# Editing a nanobody against an archaeal transcriptional regulator

The target is a transcriptional regulator from Archaea, or possibly one domain of it.

Target sequence: MSPKTNNEMVFFQLLADKYSRAIMARTSVKECSALQLSRELNIPSTTVYRKLKILEDAELIQTVKTLIDHAGNEEKYYRCIIREVTVKFKEDGFLVSVKKLDYKDKFVILWKRLSKPEG

Starting nanobody, numbered sequentially along the chain: QVQLQESGGGLVQAGGSLRLSCAASGNIPRNNVMGWYRQAPGKERELVAGIITDGYAGYADSVKGRFTISRDNAKNTVYLQMNSLKPEDTAVYYCAVIDLSGPNWLNADIYWGQGTQVTVSS

Modelled complex:
Amino acid sequence: MSPKTNNEMVFFQLLADKYSRAIMARTSVKECSALQLSRELNIPSTTVYRKLKILEDAELIQTVKTLIDHAGNEEKYYRCIIREVTVKFKEDGFLVSVKKLDYKDKFVILWKRLSKPEG
Amino acid sequence: QVQLQESGGGLVQAGGSLRLSCAASGNIPRNNVMGWYRQAPGKERELVAGIITDGYAGYADSVKGRFTISRDNAKNTVYLQMNSLKPEDTAVYYCAVIDLSGPNWLNADIYWGQGTQVTVSS
């Protein structure tokens, strides 16, 4: 499900952006909410929300659970779903290849959750 | 909506074997985990084994080497071959299906069967 779009420019802008890279790196090891990312990475929360939307629209990050906070509001948790990005520059321009988590990867992550009692 | 029907449980002597089956019907997600949980009296339900659509499988440490999970995707059926059974394997065994294809897959609902009793006598 990766229709061809004008996403190469958006993707290069994200790679050049230190906040977007930091968000991707942190969410590659654990799911995080926007507030957690703002606090842990020292990024203004409004910037985090904006970057998360761009990253999710580009299919580099995904909402993987939603919890209810103290005030009864939904709190979304995000995880980077990229295993690998490759950028090649050749005579006909830039080529970007993205390798996402496959179903084996998702099963391994899920197995760890399901094998541990929480609480 | 997914319906699950387990079969193959029963009474067996220690050291024996049983094969559990679970047929899924209804609106089955194309990419899923099929698996088995078990619950012994007075204990919490625990994950035993799971297998994804392309055949990669996982096992609880307590059953590795003795139990084998497999699936037939054309029949939407999962099997659990249980060898070298011990009295501590006595439990109700539940078939489970988890949808991996949608968003929120870490918090996806688990569809449960009704359970089948396995009793291992010494």
């Amino acid at each position: 499900m990766s229709p061809k779009t004008n996403n190469e420019m958006v993707f290069f802008q994200l790679l050049a952006d230190k906040y977007s890279r930091a968000i991707m790196a942190r969410t590659s090891v654990k799911e995080c909410s926007a507030l957690q990312l703002s606090r842990e990475l020292n990024i203004p929360s409004t910037t985090v929300y904006r970057k998360l939307k761009i990253l999710e629209d580009a299919e580099l990050i995904q909402t993987v659970k939603t919890l209810i906070d103290h005030a009864g509001n939904e709190e979304k948790y995000y995880r980077c779903i990229i295993r690998e990005v490759t950028v090649k520059f050749k005579e006909d321009g830039f080529l970007v290849s993205v390798k996402k988590l496959d179903y084996k990867d998702k099963f391994v992550i899920l197995w760890k959750r399901l094998s541990k009692p929480e609480g | 909506q997914v319906q699950l029907q387990e079969s193959g449980g029963g009474l067996v002597q220690a050291g024996g074997s049983l094969r559990l089956s679970c047929a899924a019907s209804g609106n089955i997600p194309r990419n899923n985990v099929m698996g088995w949980y078990r619950q012994a009296p007075g204990k919490e339900r625990e994950l035993v084994a799971g297998i994804i659509t392309d055949g990669y499988a996982g096992y609880a440490d307590s059953v590795k080497g003795r139990f084998t999970i497999s699936r037939d995707n054309a029949k939407n059926t999962v099997y659990l071959q249980m060898n070298s059974l011990k009295p501590e394997d006595t439990a109700v065994y539940y078939c489970a299906v988890i949808d991996l294809s949608g968003p929120n897959w870490l918090n996806a609902d688990i569809y449960w069967g009704q359970g089948t009793q396995v009793t291992v006598s010494s």

Every structure and binding effect here is a computer prediction, not a measurement.

## Y59F/P103I/N104Y

What happens when three binder positions become more hydrophobic? Tyr59 grazes target Trp111, Pro103 grazes target Gln62 and Thr63, and Asn104 rests on target Val64 while hydrogen-bonding with Thr63, backbone to backbone.

The modelled interface fares about the same, so the starting design remains the parent sequence. Phe59 and Ile103 stay peripheral, and Tyr104 keeps the Val64 contact without the hydrogen bond, which seems dispensable in this setting.

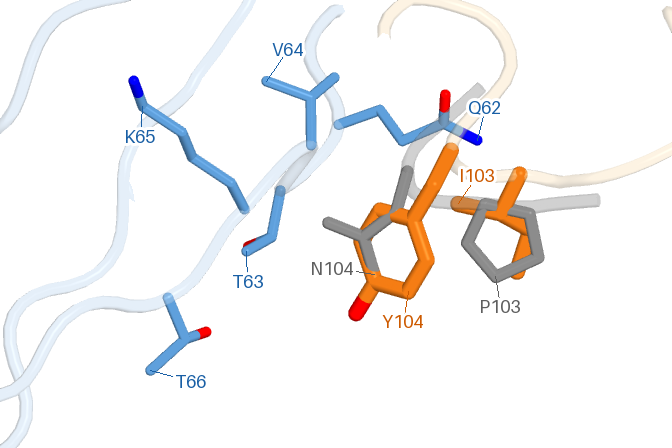
N104Y and P103I beside target Gln62 to Thr66, with old side chains gray, new ones orange and target residues blue. Each close-up shows one of several predicted models, with close polar atoms joined by dashes; the text counts only contacts that most of the models share.

## G58N/L100M/D109P

How does a combination across CDR2 and CDR3 fare? Binder Gly58 hardly reaches target Phe107 and Trp111, Leu100 leans on target Tyr103, and Asp109 has no stable partner on the target.

The modelled interface improves, and all three edits enter the parent sequence. Asn58 lies against both aromatic rings, Met100 spans target Lys106, Phe107 and Leu110, and Pro109 stays out of contact. Fuller coverage of the target helix is the likely benefit, though no single edit can take the credit.

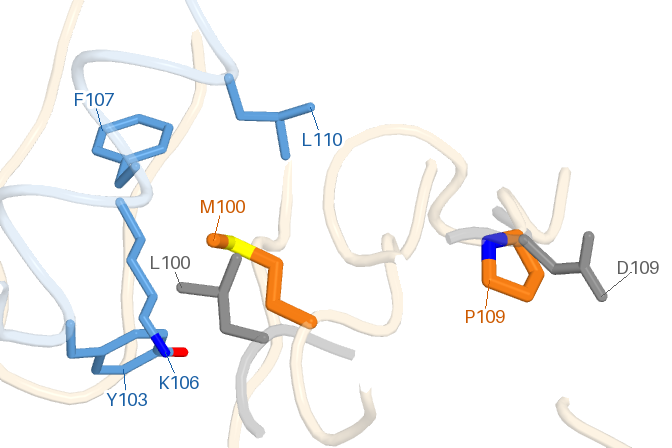
L100M and D109P with target Tyr103, Lys106, Phe107 and Leu110.

## V33W

Binder Val33 in CDR1 touches target Phe107. What does a much larger side chain do there?

Predicted affinity is about unchanged, and valine stays. Tryptophan also reaches target Leu110 and Leu114, but the binder's CDR2 gives up contacts with target Lys104 and Val108. The gains and losses may cancel.

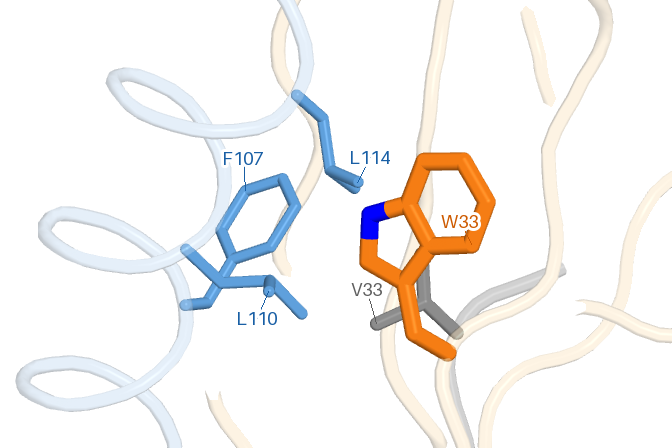
V33W beside target Phe107, Leu110 and Leu114.

## N104S

In the current parent sequence, CDR3's Asn104 sits against target Val64 and Lys65, hydrogen-bonding to the backbone of Lys65 and Thr66 and to the Thr66 side chain. Can serine do the same job?

The edit is expected to reduce affinity and is dropped. Ser104 only skims this target strand, probably because it is too short to make the same bonds.

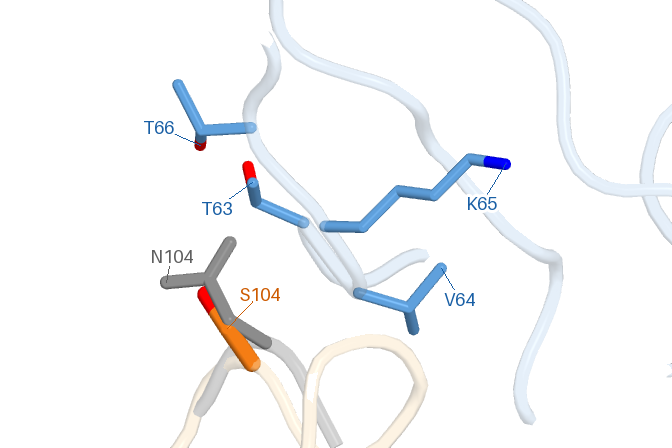
N104S beside target Thr63 to Thr66.

## T53E

What if binder Thr53, which rests on target Tyr103, becomes a charged glutamate?

The modelled interface holds level, and the parent sequence keeps threonine. Glu53 scarcely meets the ring, suggesting that this CDR2 contact contributes little.

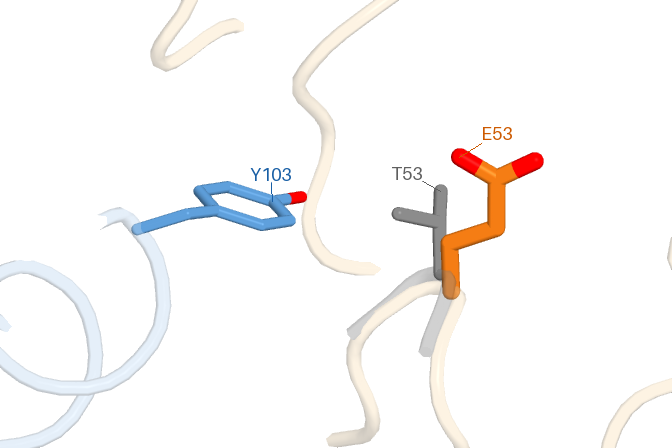
T53E near target Tyr103.

## N104D

Aspartate has nearly the shape of asparagine. Can it replace binder Asn104 against target Val64, Lys65 and Thr66?

The modelled interface deteriorates, so asparagine stays. Asp104 still bonds to the target backbone but loses the Val64 contact and the bond to the Thr66 side chain. An amide can donate hydrogen bonds while a carboxylate cannot, which may explain the difference.

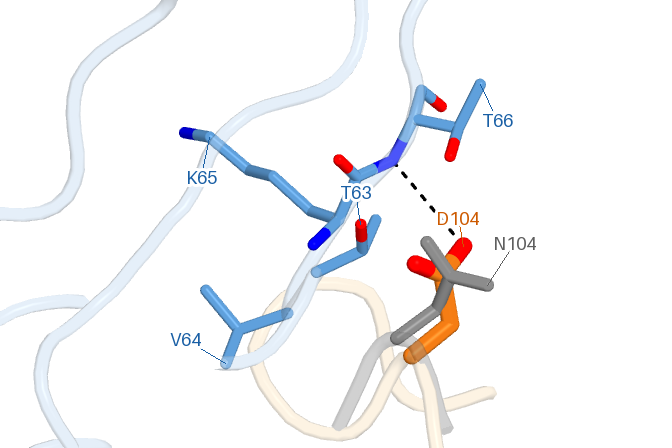
N104D alongside target Thr63 to Thr66.

## N107Q

Binder Asn107 contacts target Lys65 and hydrogen-bonds to the Thr66 backbone. Does lengthening it by one carbon matter?

This edit is expected to enhance affinity and joins the parent sequence. Gln107 keeps both interactions and also settles against Thr66. The extra reach plausibly fits the strand better, even though binder Asn104 loses its own bond to the Thr66 backbone.

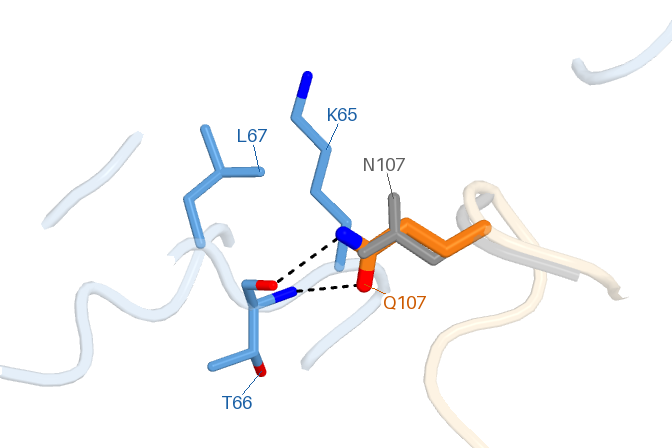
N107Q with target Lys65, Thr66 and Leu67.

## N58L/N104S/Q107N

What comes of changing three binder amides together? Asn58 contacts target Phe107 and Trp111, while Asn104 and Gln107 hydrogen-bond to the target strand.

The modelled interface deteriorates, and the mutant is set aside. Leu58 adds target Val108, but Ser104 and Asn107 lack the strand bonds, and binder Trp105 loses its backbone bond to target Val64. Those losses probably dominate, as serine and asparagine are each the weaker choice at their positions when compared singly.

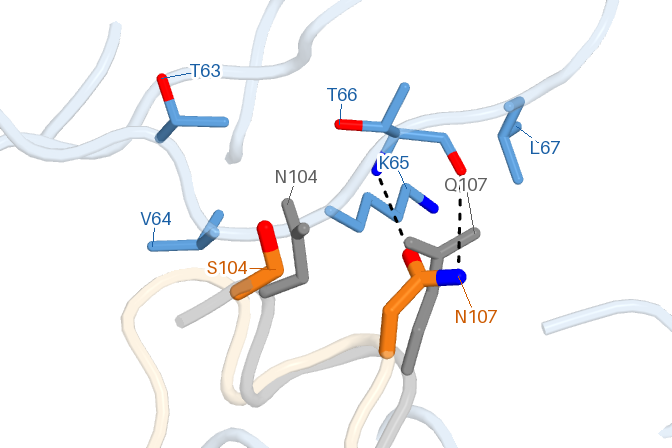
Q107N and N104S beside target Thr63 to Leu67.

## N104G

Binder Asn104 touches target Val64 and bonds with Lys65 and Thr66. What if flexible glycine takes its place?

Affinity is expected to fall, and the edit is not kept. Gly104 merely brushes the strand. Removing the side chain likely costs an anchor and may also loosen the loop.

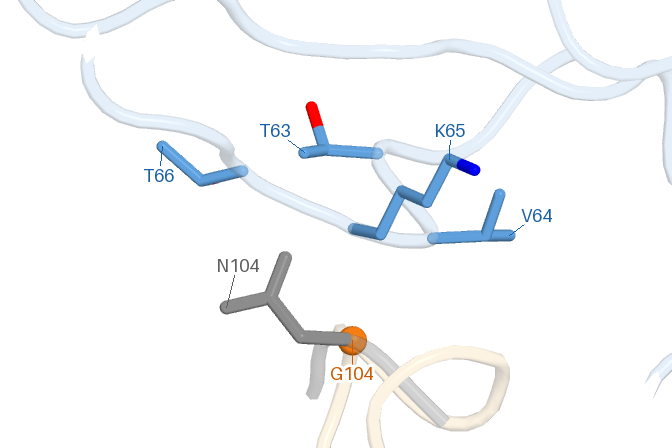
N104G next to target Thr63 to Thr66.

## N32E/W105S/Q107S

How does the binder take a new charge in CDR1 and two serines in CDR3? Asn32 bonds through its backbone to target Tyr103, and Gln107 lies along target Lys65 and Thr66. Trp105 hydrogen-bonds to target Gln62 and Val64 and nestles among Val64, Lys106 and Ile109.

The modelled interface deteriorates sharply, and the parent sequence stands. Glu32 keeps its bond and Ser107 finds the target's Val64 backbone, but Ser105 only grazes Gln62, and binder Asn104 loses much of its hold. Removing the tryptophan that bridges strand and helix is a plausible cause, although that edit is not tested alone.

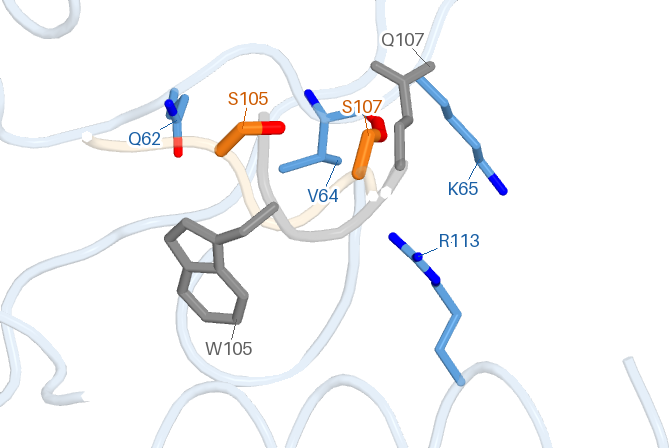
W105S and Q107S with target Gln62, Val64, Lys65 and Arg113, the old binder overlaid on the new pose.

## N104I

Could hydrophobic packing replace the bonds from binder Asn104 to target Lys65 and Thr66?

Isoleucine is expected to reduce affinity and is discarded. It contacts target Thr63 and Lys65 without hydrogen bonds, and binder Trp105 again loses its backbone bond to Val64. Packing alone apparently does not compensate.

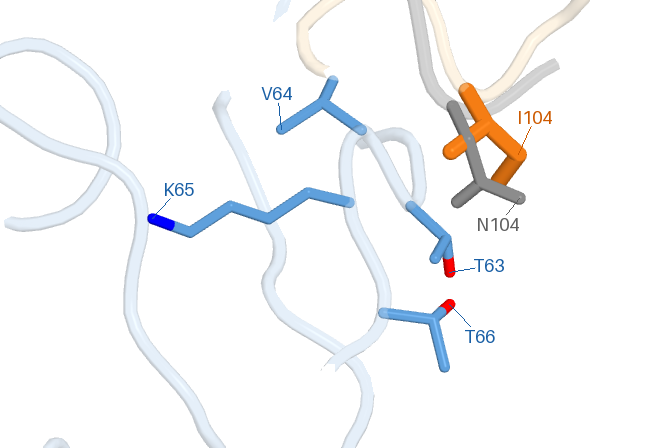
N104I against target Thr63 to Thr66.

## G50R

Binder Gly50 in CDR2 lies just within reach of target Phe107 and Trp111. What does arginine do in that space?

A large loss of affinity is predicted, so glycine stays. Arg50 contacts both rings, while binder Leu47 and Tyr56 lose target Leu114 and Val108, respectively. The contacts alone hardly explain so large a drop, but crowding a bulky charge against a hydrophobic surface could.

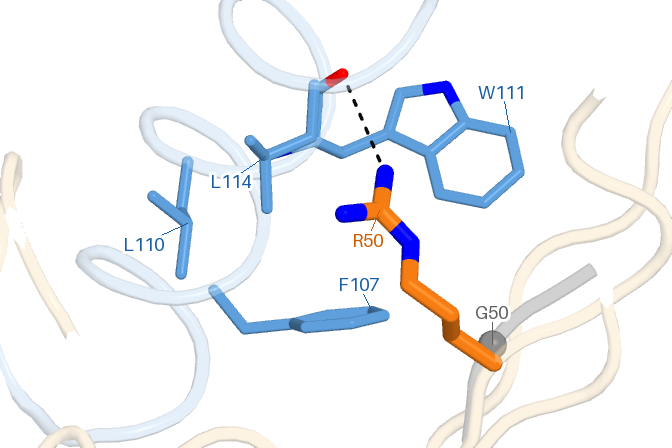
G50R with target Phe107, Leu110, Trp111 and Leu114.

## P29A

Binder Pro29 in CDR1 makes no lasting contact with the target. Does switching it to alanine make a difference?

The modelled interface improves, and the parent sequence takes the edit. Ala29 is also out of contact, but binder Asn31 gains a backbone bond to target Tyr103, Ile98 meets target Leu110, and Asn104 regains its bond to the target's Thr66 backbone. Releasing proline's constraint may let the binder seat itself better.

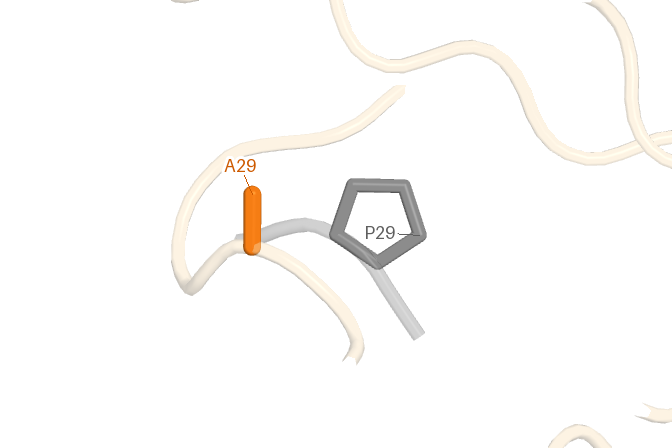
P29A, with no target residue near enough to be drawn.

## N104F

How does an aromatic ring compare with binder Asn104 and its bonds to target Lys65 and Thr66?

The modelled interface deteriorates markedly, and the edit is rejected. Phe104 rests on target Thr63 and Val64 without those bonds, and binder Trp105 picks up target Arg79 and Leu101. This suggests that the ring shifts the loop.

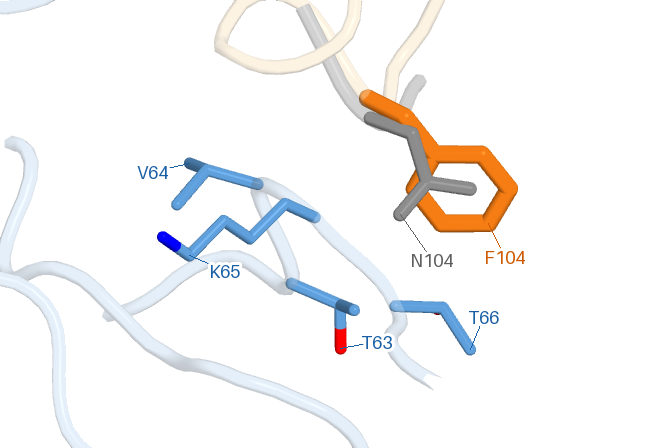
N104F beside target Thr63 to Thr66.

## N58T/I98L/N104S

Do three conservative binder edits add up to anything? Asn58 touches target Phe107 and Trp111, Ile98 touches target Leu110, and Asn104 bonds to the strand.

Together they are expected to reduce affinity greatly, and none is kept. Thr58 holds both rings, but Leu98 and Ser104 make only faint contact. Serine is already unfavorable alone, and looser packing on the helix may add to the cost.

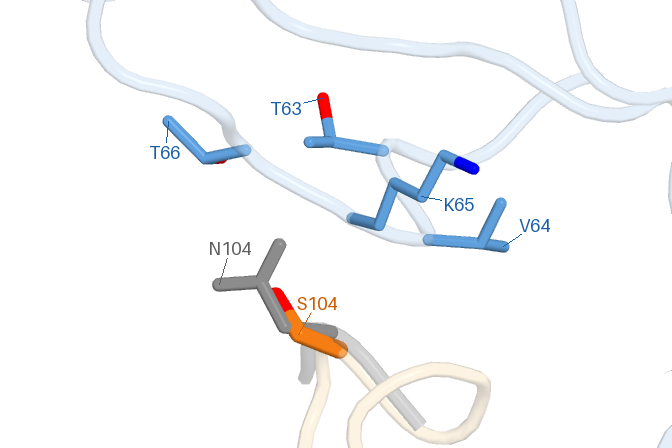
N104S from this mutant, with target Thr63 to Thr66.

## V33L/I52T/N104D

What follows from editing all three binder loops? Val33 contacts target Phe107, Ile52 covers target Tyr103, Lys104 and Phe107, and Asn104 bonds to target Lys65 and Thr66.

The modelled interface deteriorates severely, leaving the parent sequence in place. Leu33 and Thr52 touch only Phe107, Asp104 trades the asparagine's bonds for a backbone bond to target Thr63, and CDR1 loses its bonds to Tyr103. The mutant probably suffers from loosening its hold on helix and strand at once.

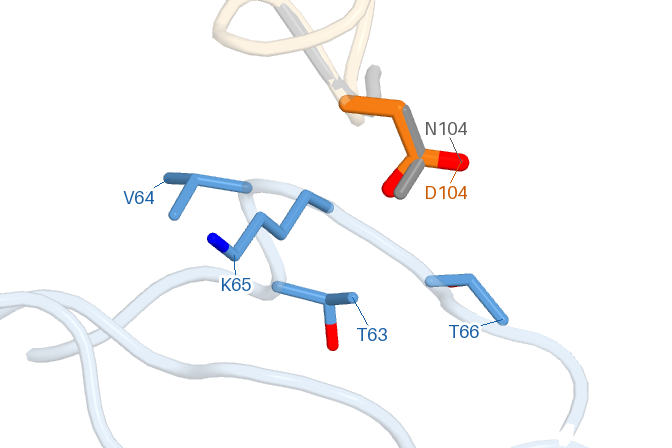
N104D from this mutant, with target Thr63 to Thr66.

## What the target wants from a binder

The best design carries P29A/G58N/L100M/N107Q/D109P. Its modelled interface is far better than the starting one and is predicted with confidence.

Final sequence: QVQLQESGGGLVQAGGSLRLSCAASGNIARNNVMGWYRQAPGKERELVAGIITDGYANYADSVKGRFTISRDNAKNTVYLQMNSLKPEDTAVYYCAVIDMSGPNWLQAPIYWGQGTQVTVSS

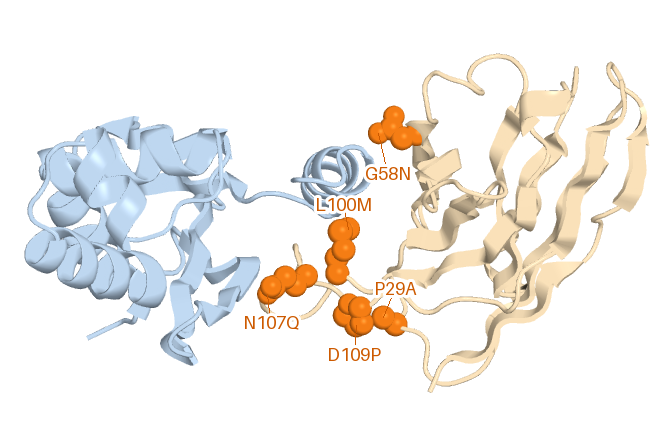
The final complex, with the target pale blue, the binder pale orange and side chains that differ from the start as orange spheres.

The predictions favor a binder that holds two surfaces. The target helix from Tyr103 to Leu114 suits mostly hydrophobic cover, supplied by binder Val33, Leu47, Ile52, Tyr56, Ile98 and Met100, with Asn58 against the aromatic rings. Away from the contact surface, alanine is preferred to proline at binder position 29.

The target strand from Gln62 to Thr66 calls for well-placed hydrogen bonds: asparagine at binder position 104, the longer glutamine at 107, and probably tryptophan at 105 to bridge to the helix. Once Asn104 bonds to target Thr66, every replacement tried fares worse, whether small, acidic or hydrophobic. The predictions also argue against arginine at binder position 50, and show no gain from extra bulk at 33.